# Nanobody variants against a bromodomain

The target was a bromodomain-containing protein from a bony vertebrate. Its site combined helical side chains, hydrophobic and charged, with neighbouring loops.

Target sequence: TNDHVPRIILMEMEAHADAWPFLEPVNPRLVPGYRRIIKNPMDFLTMRERLLQGAYCSCDEFAADAQLVFNNCELFNEDTSEVGMAGHSMRRFFESRWAEFYSNKDK

Starting nanobody: QLQLVESGGGLVQAGGSMRLSCAASGSIDGKLMGWHRQAPGKQRELVAAIRNTVTAYDDSVKGRFTISRDNTKNTVYLQMNSLKVEDTAVYYCARRDFSGSDDYYYWGQGTQVTVSS

Here is the predicted structure of the unmutated complex.
Amino acid sequence: TNDHVPRIILMEMEAHADAWPFLEPVNPRLVPGYRRIIKNPMDFLTMRERLLQGAYCSCDEFAADAQLVFNNCELFNEDTSEVGMAGHSMRRFFESRWAEFYSNKDK
Amino acid sequence: QLQLVESGGGLVQAGGSMRLSCAASGSIDGKLMGWHRQAPGKQRELVAAIRNTVTAYDDSVKGRFTISRDNTKNTVYLQMNSLKVEDTAVYYCARRDFSGSDDYYYWGQGTQVTVSS
Repeated sequence: TNDHVPRIILMEMEAHADAWPFLEPVNPRLVPGYRRIIKNPMDFLTMRERLLQGAYCSCDEFAADAQLVFNNCELFNEDTSEVGMAGHSMRRFFESRWAEFYSNKDK
Repeated sequence: QLQLVESGGGLVQAGGSMRLSCAASGSIDGKLMGWHRQAPGKQRELVAAIRNTVTAYDDSVKGRFTISRDNTKNTVYLQMNSLKVEDTAVYYCARRDFSGSDDYYYWGQGTQVTVSS
């Protein structure tokens, strides 16, 4: 139940049309320079695994991993590239959905 | 040609603070800017990076170092607090230009930071 909102939002992100760069861990053998620049990789599959294992102690930890996906993307990719634009789109989606669930300060 | 000039290095006692500056001769807006360091006998490593509003840090400096920038001055800063002897290194400012196959970096000349116990 503490993971109800993360479960919904992760499912929605995984199904989003712009999720394609983030569905699995980046393979550094296929992406030159990635390991040198991105110190803490993250992706939606890894987040799914963590959620299923109960590894998120709070919603804030889940949100931190989501932002890590988008921050890594912004660090590595030009804003106007296909991947860069997908990252910006997914961050906007995430933040909007997060706000719909958690902007109510009464919770 | 883009030039990067570091300043602010020197000798400092452990536990102290130091601020490095990197002045770029051209725009840094939208570019990945970073501080790397190379200790004697070690490989050069990325310590902190900034692009747009996003920052990332090597775990060894997280919580102690802060990267920031001023796009109007084309300058990047590294505030280093709670310095340790193992932070002793030559610190290099870099700008990464995107490449299809490999990253291309512009490098400064480096500035020595020496932390004494």

Nothing was assayed: all structures and effects on binding were model predictions. Numbering runs sequentially along each chain, without an antibody scheme.

Initially, the binder's CDR2 met target Asn71, Glu74, Leu75, Asn77 and Asp79, with a further salt bridge to target Lys39. CDR1, CDR3 and the framework converged on target Ile37, and CDR3 also reached target Phe76 through Glu78. Each mutant was built on and compared with the baseline, the best design so far.

## Asp103Glu

Binder Asp103, in CDR3, only grazed target Ile37. With glutamate, the mutant was superior by the score and became the baseline. Glu103 formed a salt bridge with target Arg36, probably thanks to its extra methylene. Among other shifts, binder Tyr105 gained a hydrogen bond to that arginine.

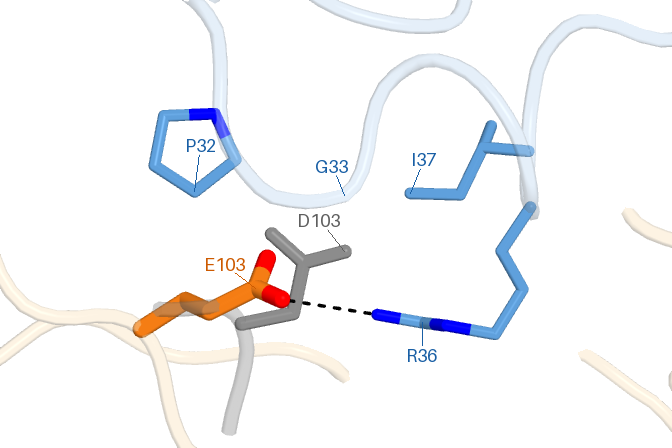
Asp103Glu near target Arg36 and Ile37, with the old side chain gray, the new one orange and target residues blue. Throughout, dashed lines are the polar contacts of just the one model drawn; the text counts only contacts that most of the models share.

## Ala49Ile and Asn52Arg

In CDR2, binder Ala49 brushed target Leu75, while Asn52 hydrogen-bonded to target Glu74 and Asp79. Changing both proved far inferior by the score. No reliable pose emerged; two larger side chains may have crowded the interface.

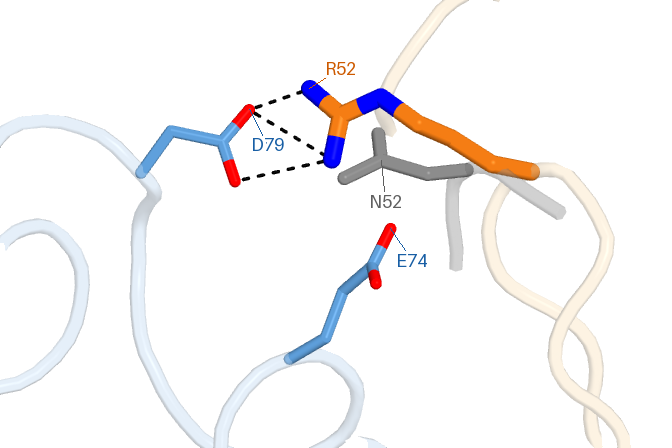
Asn52Arg with target Glu74 and Asp79.

## Arg51Leu

Binder Arg51, in CDR2, hydrogen-bonded to the target backbone at Glu74 and Asn77, lay against Leu75 and Glu78, and paired with Asp79. Leucine was inferior by the score. The pose changed, placing it against target Met11, Glu14 and Ala15, which suggested that arginine's polar contacts had positioned the nanobody.

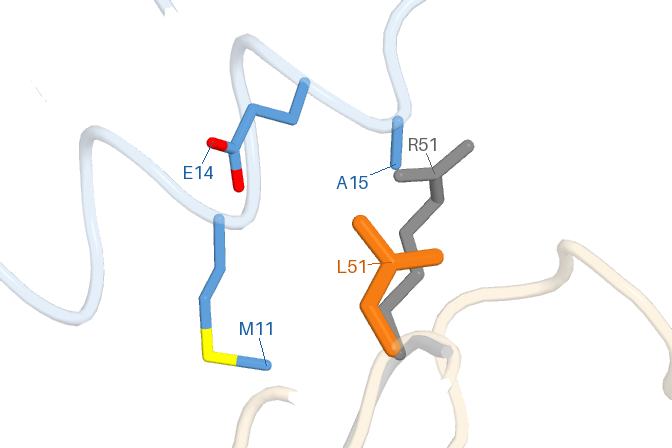
Arg51Leu near target Met11, Glu14 and Ala15, with the old binder overlaid on the new pose.

## Asn52Gly

Glycine removed the binder side chain that bonded to target Glu74 and Asp79. By the score, this mutant was inferior. Gly52 held no lasting contact, and the lost hydrogen bonds, perhaps with added loop flexibility, were the likely cost.

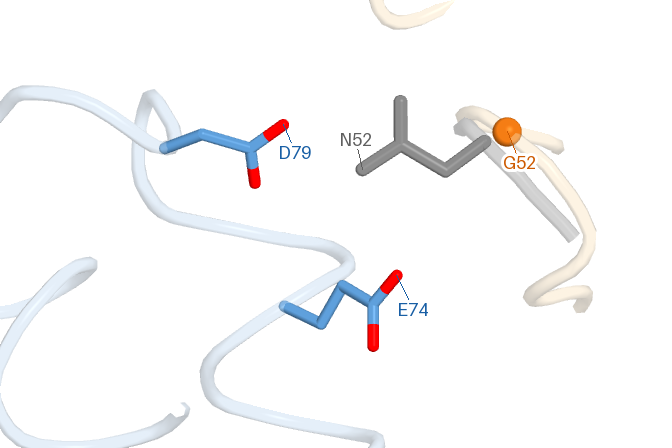
Asn52Gly with target Glu74 and Asp79.

## Val54Asn

Binder Val54, in CDR2, nestled against target Asn71, Glu74 and Leu75. Asparagine came out far inferior, and the nanobody could not be placed with confidence. Burying an amide costs hydrogen bonds to water, which this patch may not have repaid.

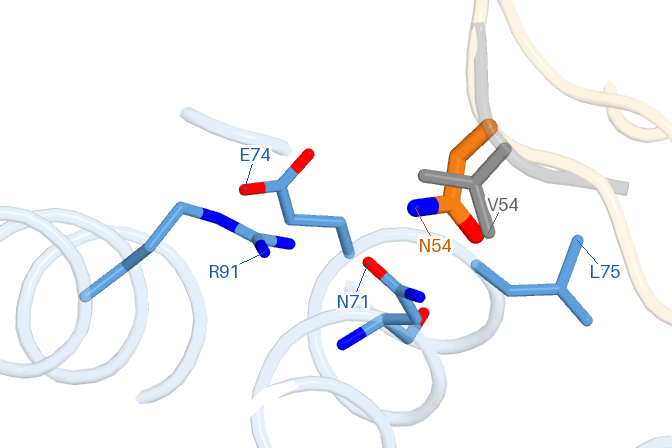
Val54Asn with target Asn71, Glu74 and Leu75.

## Arg51Asn

Asparagine replaced the binder arginine that spanned target Glu74 to Asp79. The score rated it far inferior. In a different pose, Asn51 touched target Met11 and hydrogen-bonded to Glu14. Polarity apparently could not substitute for arginine's reach and charge.

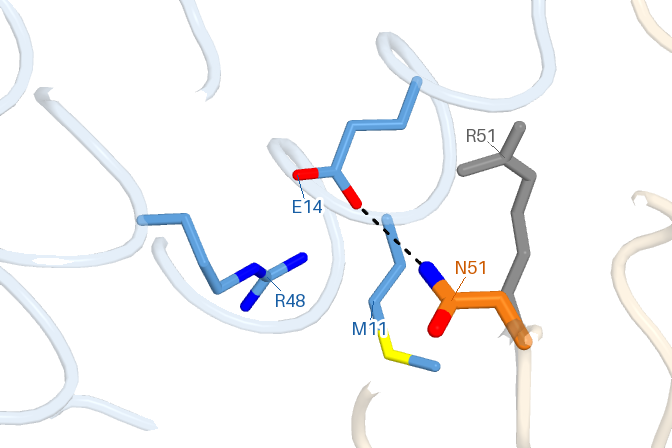
Arg51Asn near target Met11, Glu14 and Arg48, with the old binder overlaid on the new pose.

## Tyr105Asp

Binder Tyr105, in CDR3, lay against target Arg36 and hydrogen-bonded to it. Aspartate was inferior by the score. It kept no stable contact, and binder Arg51 lost its salt bridge. Although complementary in charge to target Arg36, aspartate was probably too short.

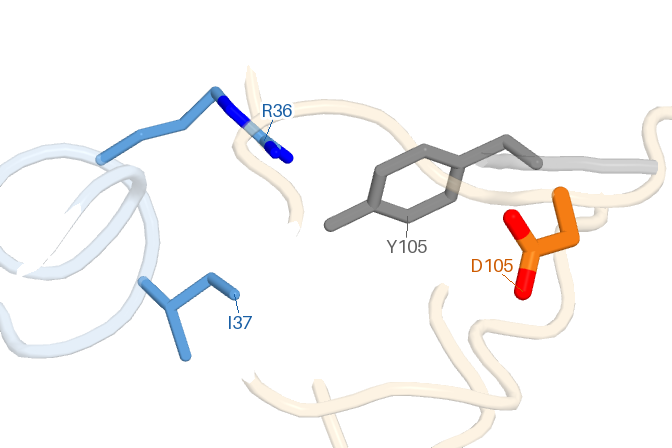
Tyr105Asp with target Arg36 and Ile37.

## Ala49Val

Binder Ala49 made only glancing contact with target Leu75. Valine scored about level with the baseline, so alanine stayed. Val49 did pack against that leucine, but the extra contact brought no evident benefit.

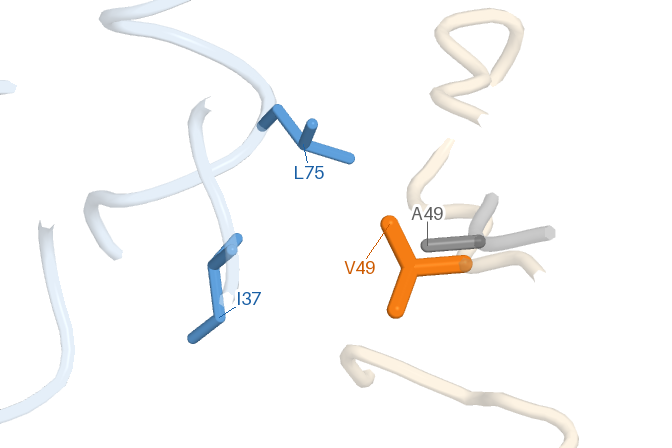
Ala49Val with target Ile37 and Leu75.

## Arg51Phe

An aromatic ring replaced binder Arg51, the partner of target Asp79 and the nearby backbone. The result was inferior by the score. Like leucine, Phe51 met target Met11, Glu14 and Ala15 in another pose, so bulk alone seemed unable to hold the original site.

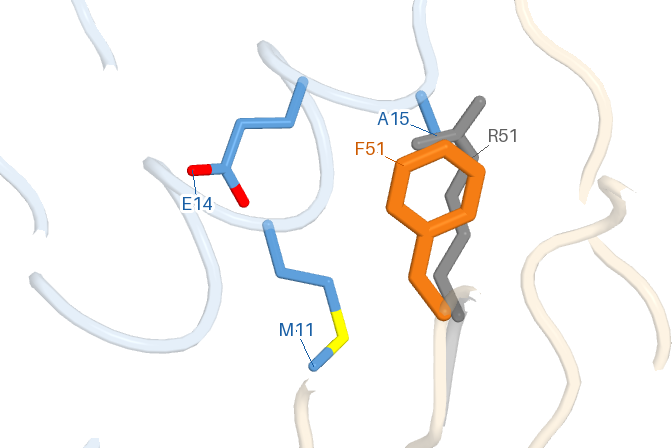
Arg51Phe near target Met11, Glu14 and Ala15, with the old binder overlaid on the new pose.

## Val54Arg

Binder Val54 rested on target Asn71, Glu74 and Leu75. Arginine scored as inferior. It kept that packing, hydrogen-bonded to target Asn71 and formed a salt bridge with Glu74, but also approached target Arg91. Repulsion there, with the loss of binder Arg51's salt bridge, may have outweighed the gains.

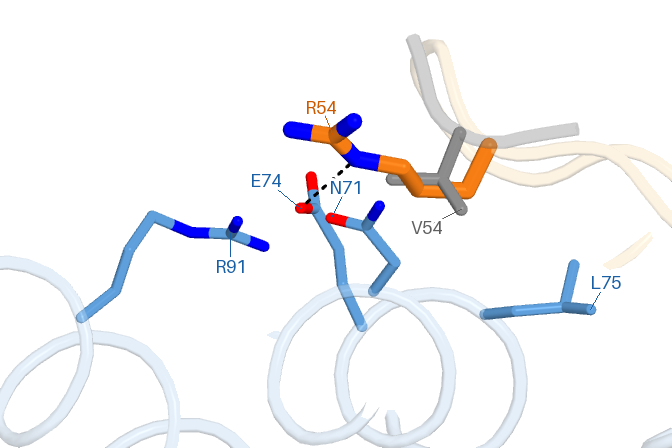
Val54Arg with target Asn71, Glu74, Leu75 and Arg91.

## Leu32Pro and Arg96Tyr

Binder Leu32, in CDR1, covered target Ile37 and Leu75, while Arg96, in CDR3, bonded to the backbone of target Phe76. The pair of changes was inferior by the score. Tyr96 reached target Ile37, but Pro32 scarcely met target Leu75, and binder Tyr105 lost its hydrogen bond. Poorer packing was a plausible cause, though neither change was isolated.

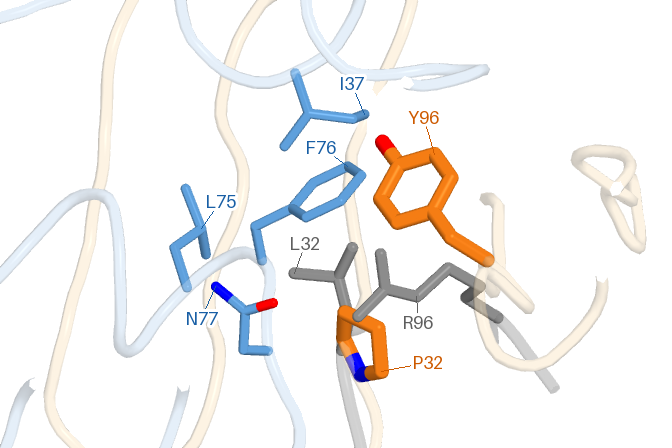
Leu32Pro and Arg96Tyr with target Ile37, Leu75 and Phe76.

## Ala56Thr and Tyr57Leu

In CDR2, binder Ala56 skimmed target Ile37 and Leu75, and Tyr57 hardly reached target Lys39. Superior by the score, this mutant became the baseline. Thr56 packed against target Leu75, while Leu57 remained peripheral. Binder Arg51 traded its salt bridge for hydrogen bonds to the target backbone at Leu75 and Phe76. A closer fit may have helped, but neither change could take sole credit.

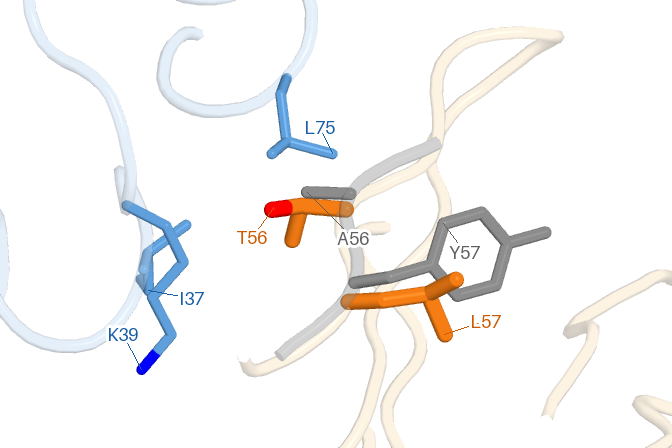
Ala56Thr and Tyr57Leu with target Ile37, Lys39 and Leu75.

## Leu32Lys and Thr56Ser

Binder Leu32 and Thr56 both touched target Leu75, with the leucine also covering target Ile37. The double mutant was far inferior and had no dependable pose. Charge against a hydrophobic patch was a likely problem, although losing threonine's methyl may have contributed.

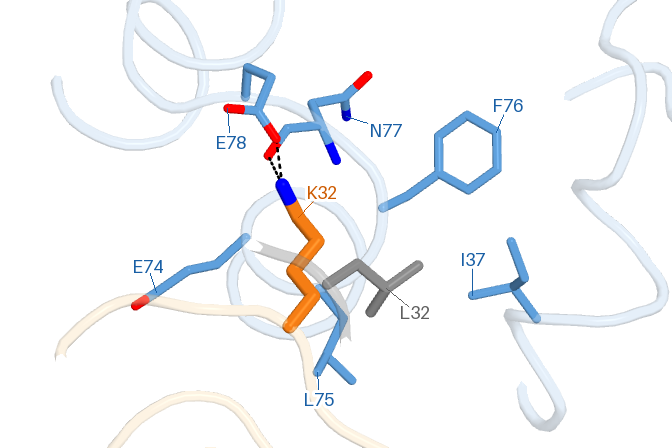
Leu32Lys with target Ile37, Leu75 and Phe76.

## Leu57Trp

Binder Leu57 just brushed target Lys39. The score judged tryptophan inferior. Its own contact was equally faint, but binder Arg51 regained the salt bridge and gave up its two added backbone bonds, suggesting an indirect effect through CDR2.

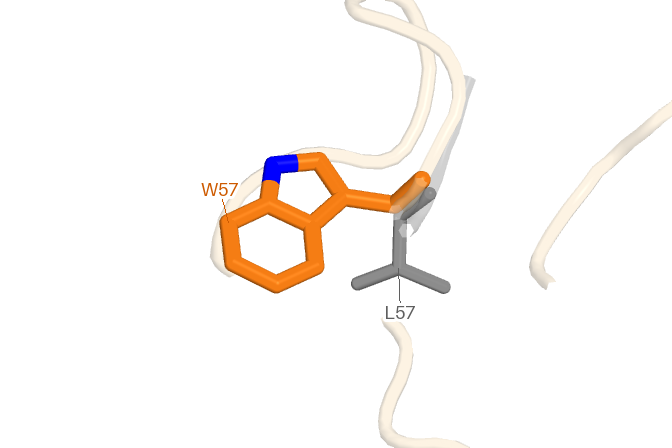
Leu57Trp, with no target residue close enough to draw.

## Arg96Met

In this baseline, binder Arg96 leaned on target Ile37 and bonded to the backbone of target Phe76. Methionine was superior by the score and was carried forward. Met96 itself only grazed target Ile37, but binder Phe98 gained packing on target Gly33 and Ile37, as did binder Arg51 on target Asn77. The neutral side chain may have let its neighbours settle.

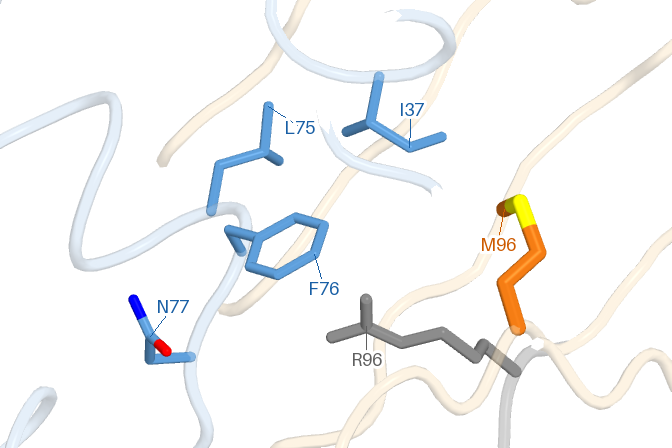
Arg96Met with target Ile37, Leu75 and Phe76.

## Asn52Arg

Binder Asn52, still bonded to target Glu74 and Asp79, now became arginine on its own. This was inferior by the score. Arg52 formed a salt bridge with target Asp79 but abandoned Glu74; a compact amide engaging both acids apparently fitted better.

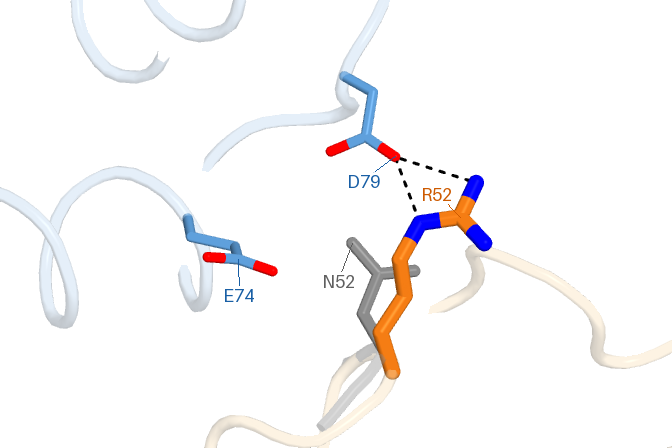
Asn52Arg with target Glu74 and Asp79.

## Leu32Phe and Thr56Ala

Binder Leu32 sat on target Ile37 and Leu75, and binder Thr56 on the latter. Together the changes were far inferior, leaving no trustworthy pose. Because earlier baselines had accommodated Ala56, crowding by the ring seemed the likelier cause, though it was not tested alone.

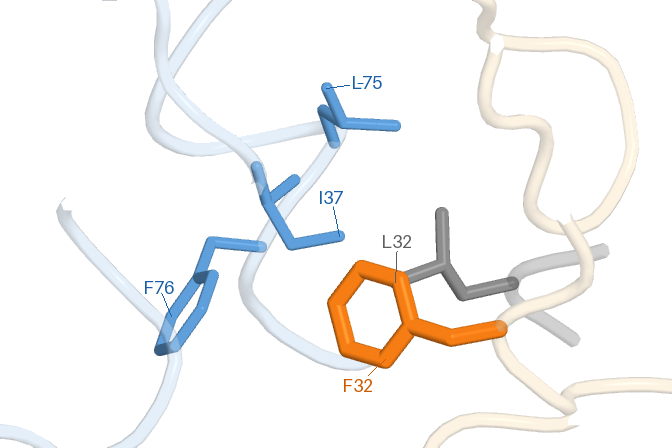
Leu32Phe with target Ile37, Leu75 and Phe76.

## Thr56Asn

Binder Thr56 contacted target Leu75. Asparagine was roughly equivalent by the score, and threonine was retained. Asn56 kept that contact, touched target Lys39 and hydrogen-bonded to the backbone of target Ile37. The cost of desolvating its amide may have cancelled these gains.

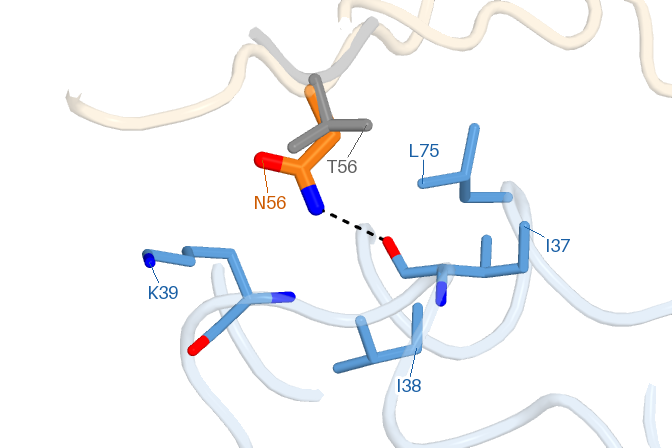
Thr56Asn with target Ile37, Lys39 and Leu75.

## Leu57Pro

Binder Leu57 lay at the fringe, near target Lys39. Proline was far inferior by the score and made no persistent contact. So small a contact loss did not explain the result; proline's constrained backbone may have distorted CDR2.

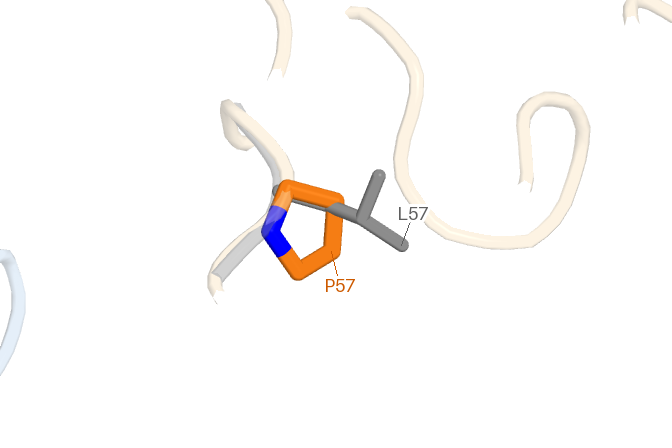
Leu57Pro, with no target residue close enough to draw.

## The best design

The best design combined Ala56Thr, Tyr57Leu, Arg96Met and Asp103Glu. It was far superior to the start by the score, with a confidently predicted interface.

Final sequence: QLQLVESGGGLVQAGGSMRLSCAASGSIDGKLMGWHRQAPGKQRELVAAIRNTVTTLDDSVKGRFTISRDNTKNTVYLQMNSLKVEDTAVYYCARMDFSGSDEYYYWGQGTQVTVSS

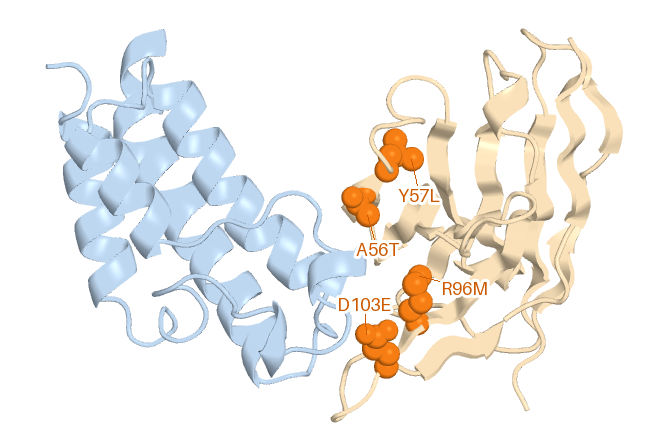
The final complex, with the target pale blue, the binder pale orange and side chains differing from the start as orange spheres.

## What the target wanted from a binder

The predictions favored binder Arg51 hydrogen-bonding to the target backbone from Glu74 to Asn77, even without its salt bridge, and binder Asn52 linking target Glu74 and Asp79. Around target Ile37 and Leu75, they favored moderately sized packing residues: binder Leu32, Leu46, Val54, and threonine or asparagine at 56. In CDR3, they preferred neutral Met96 alongside aromatic Phe98, with Glu103 and Tyr105 long enough to reach target Arg36.

They disfavored every tested replacement of binder Arg51 or Asn52, asparagine or arginine at 54, tryptophan or proline at 57, and aspartate at 105. Proline, lysine and phenylalanine at 32 also fared poorly, though each came with a second change. Added contacts alone did not ensure better predicted binding.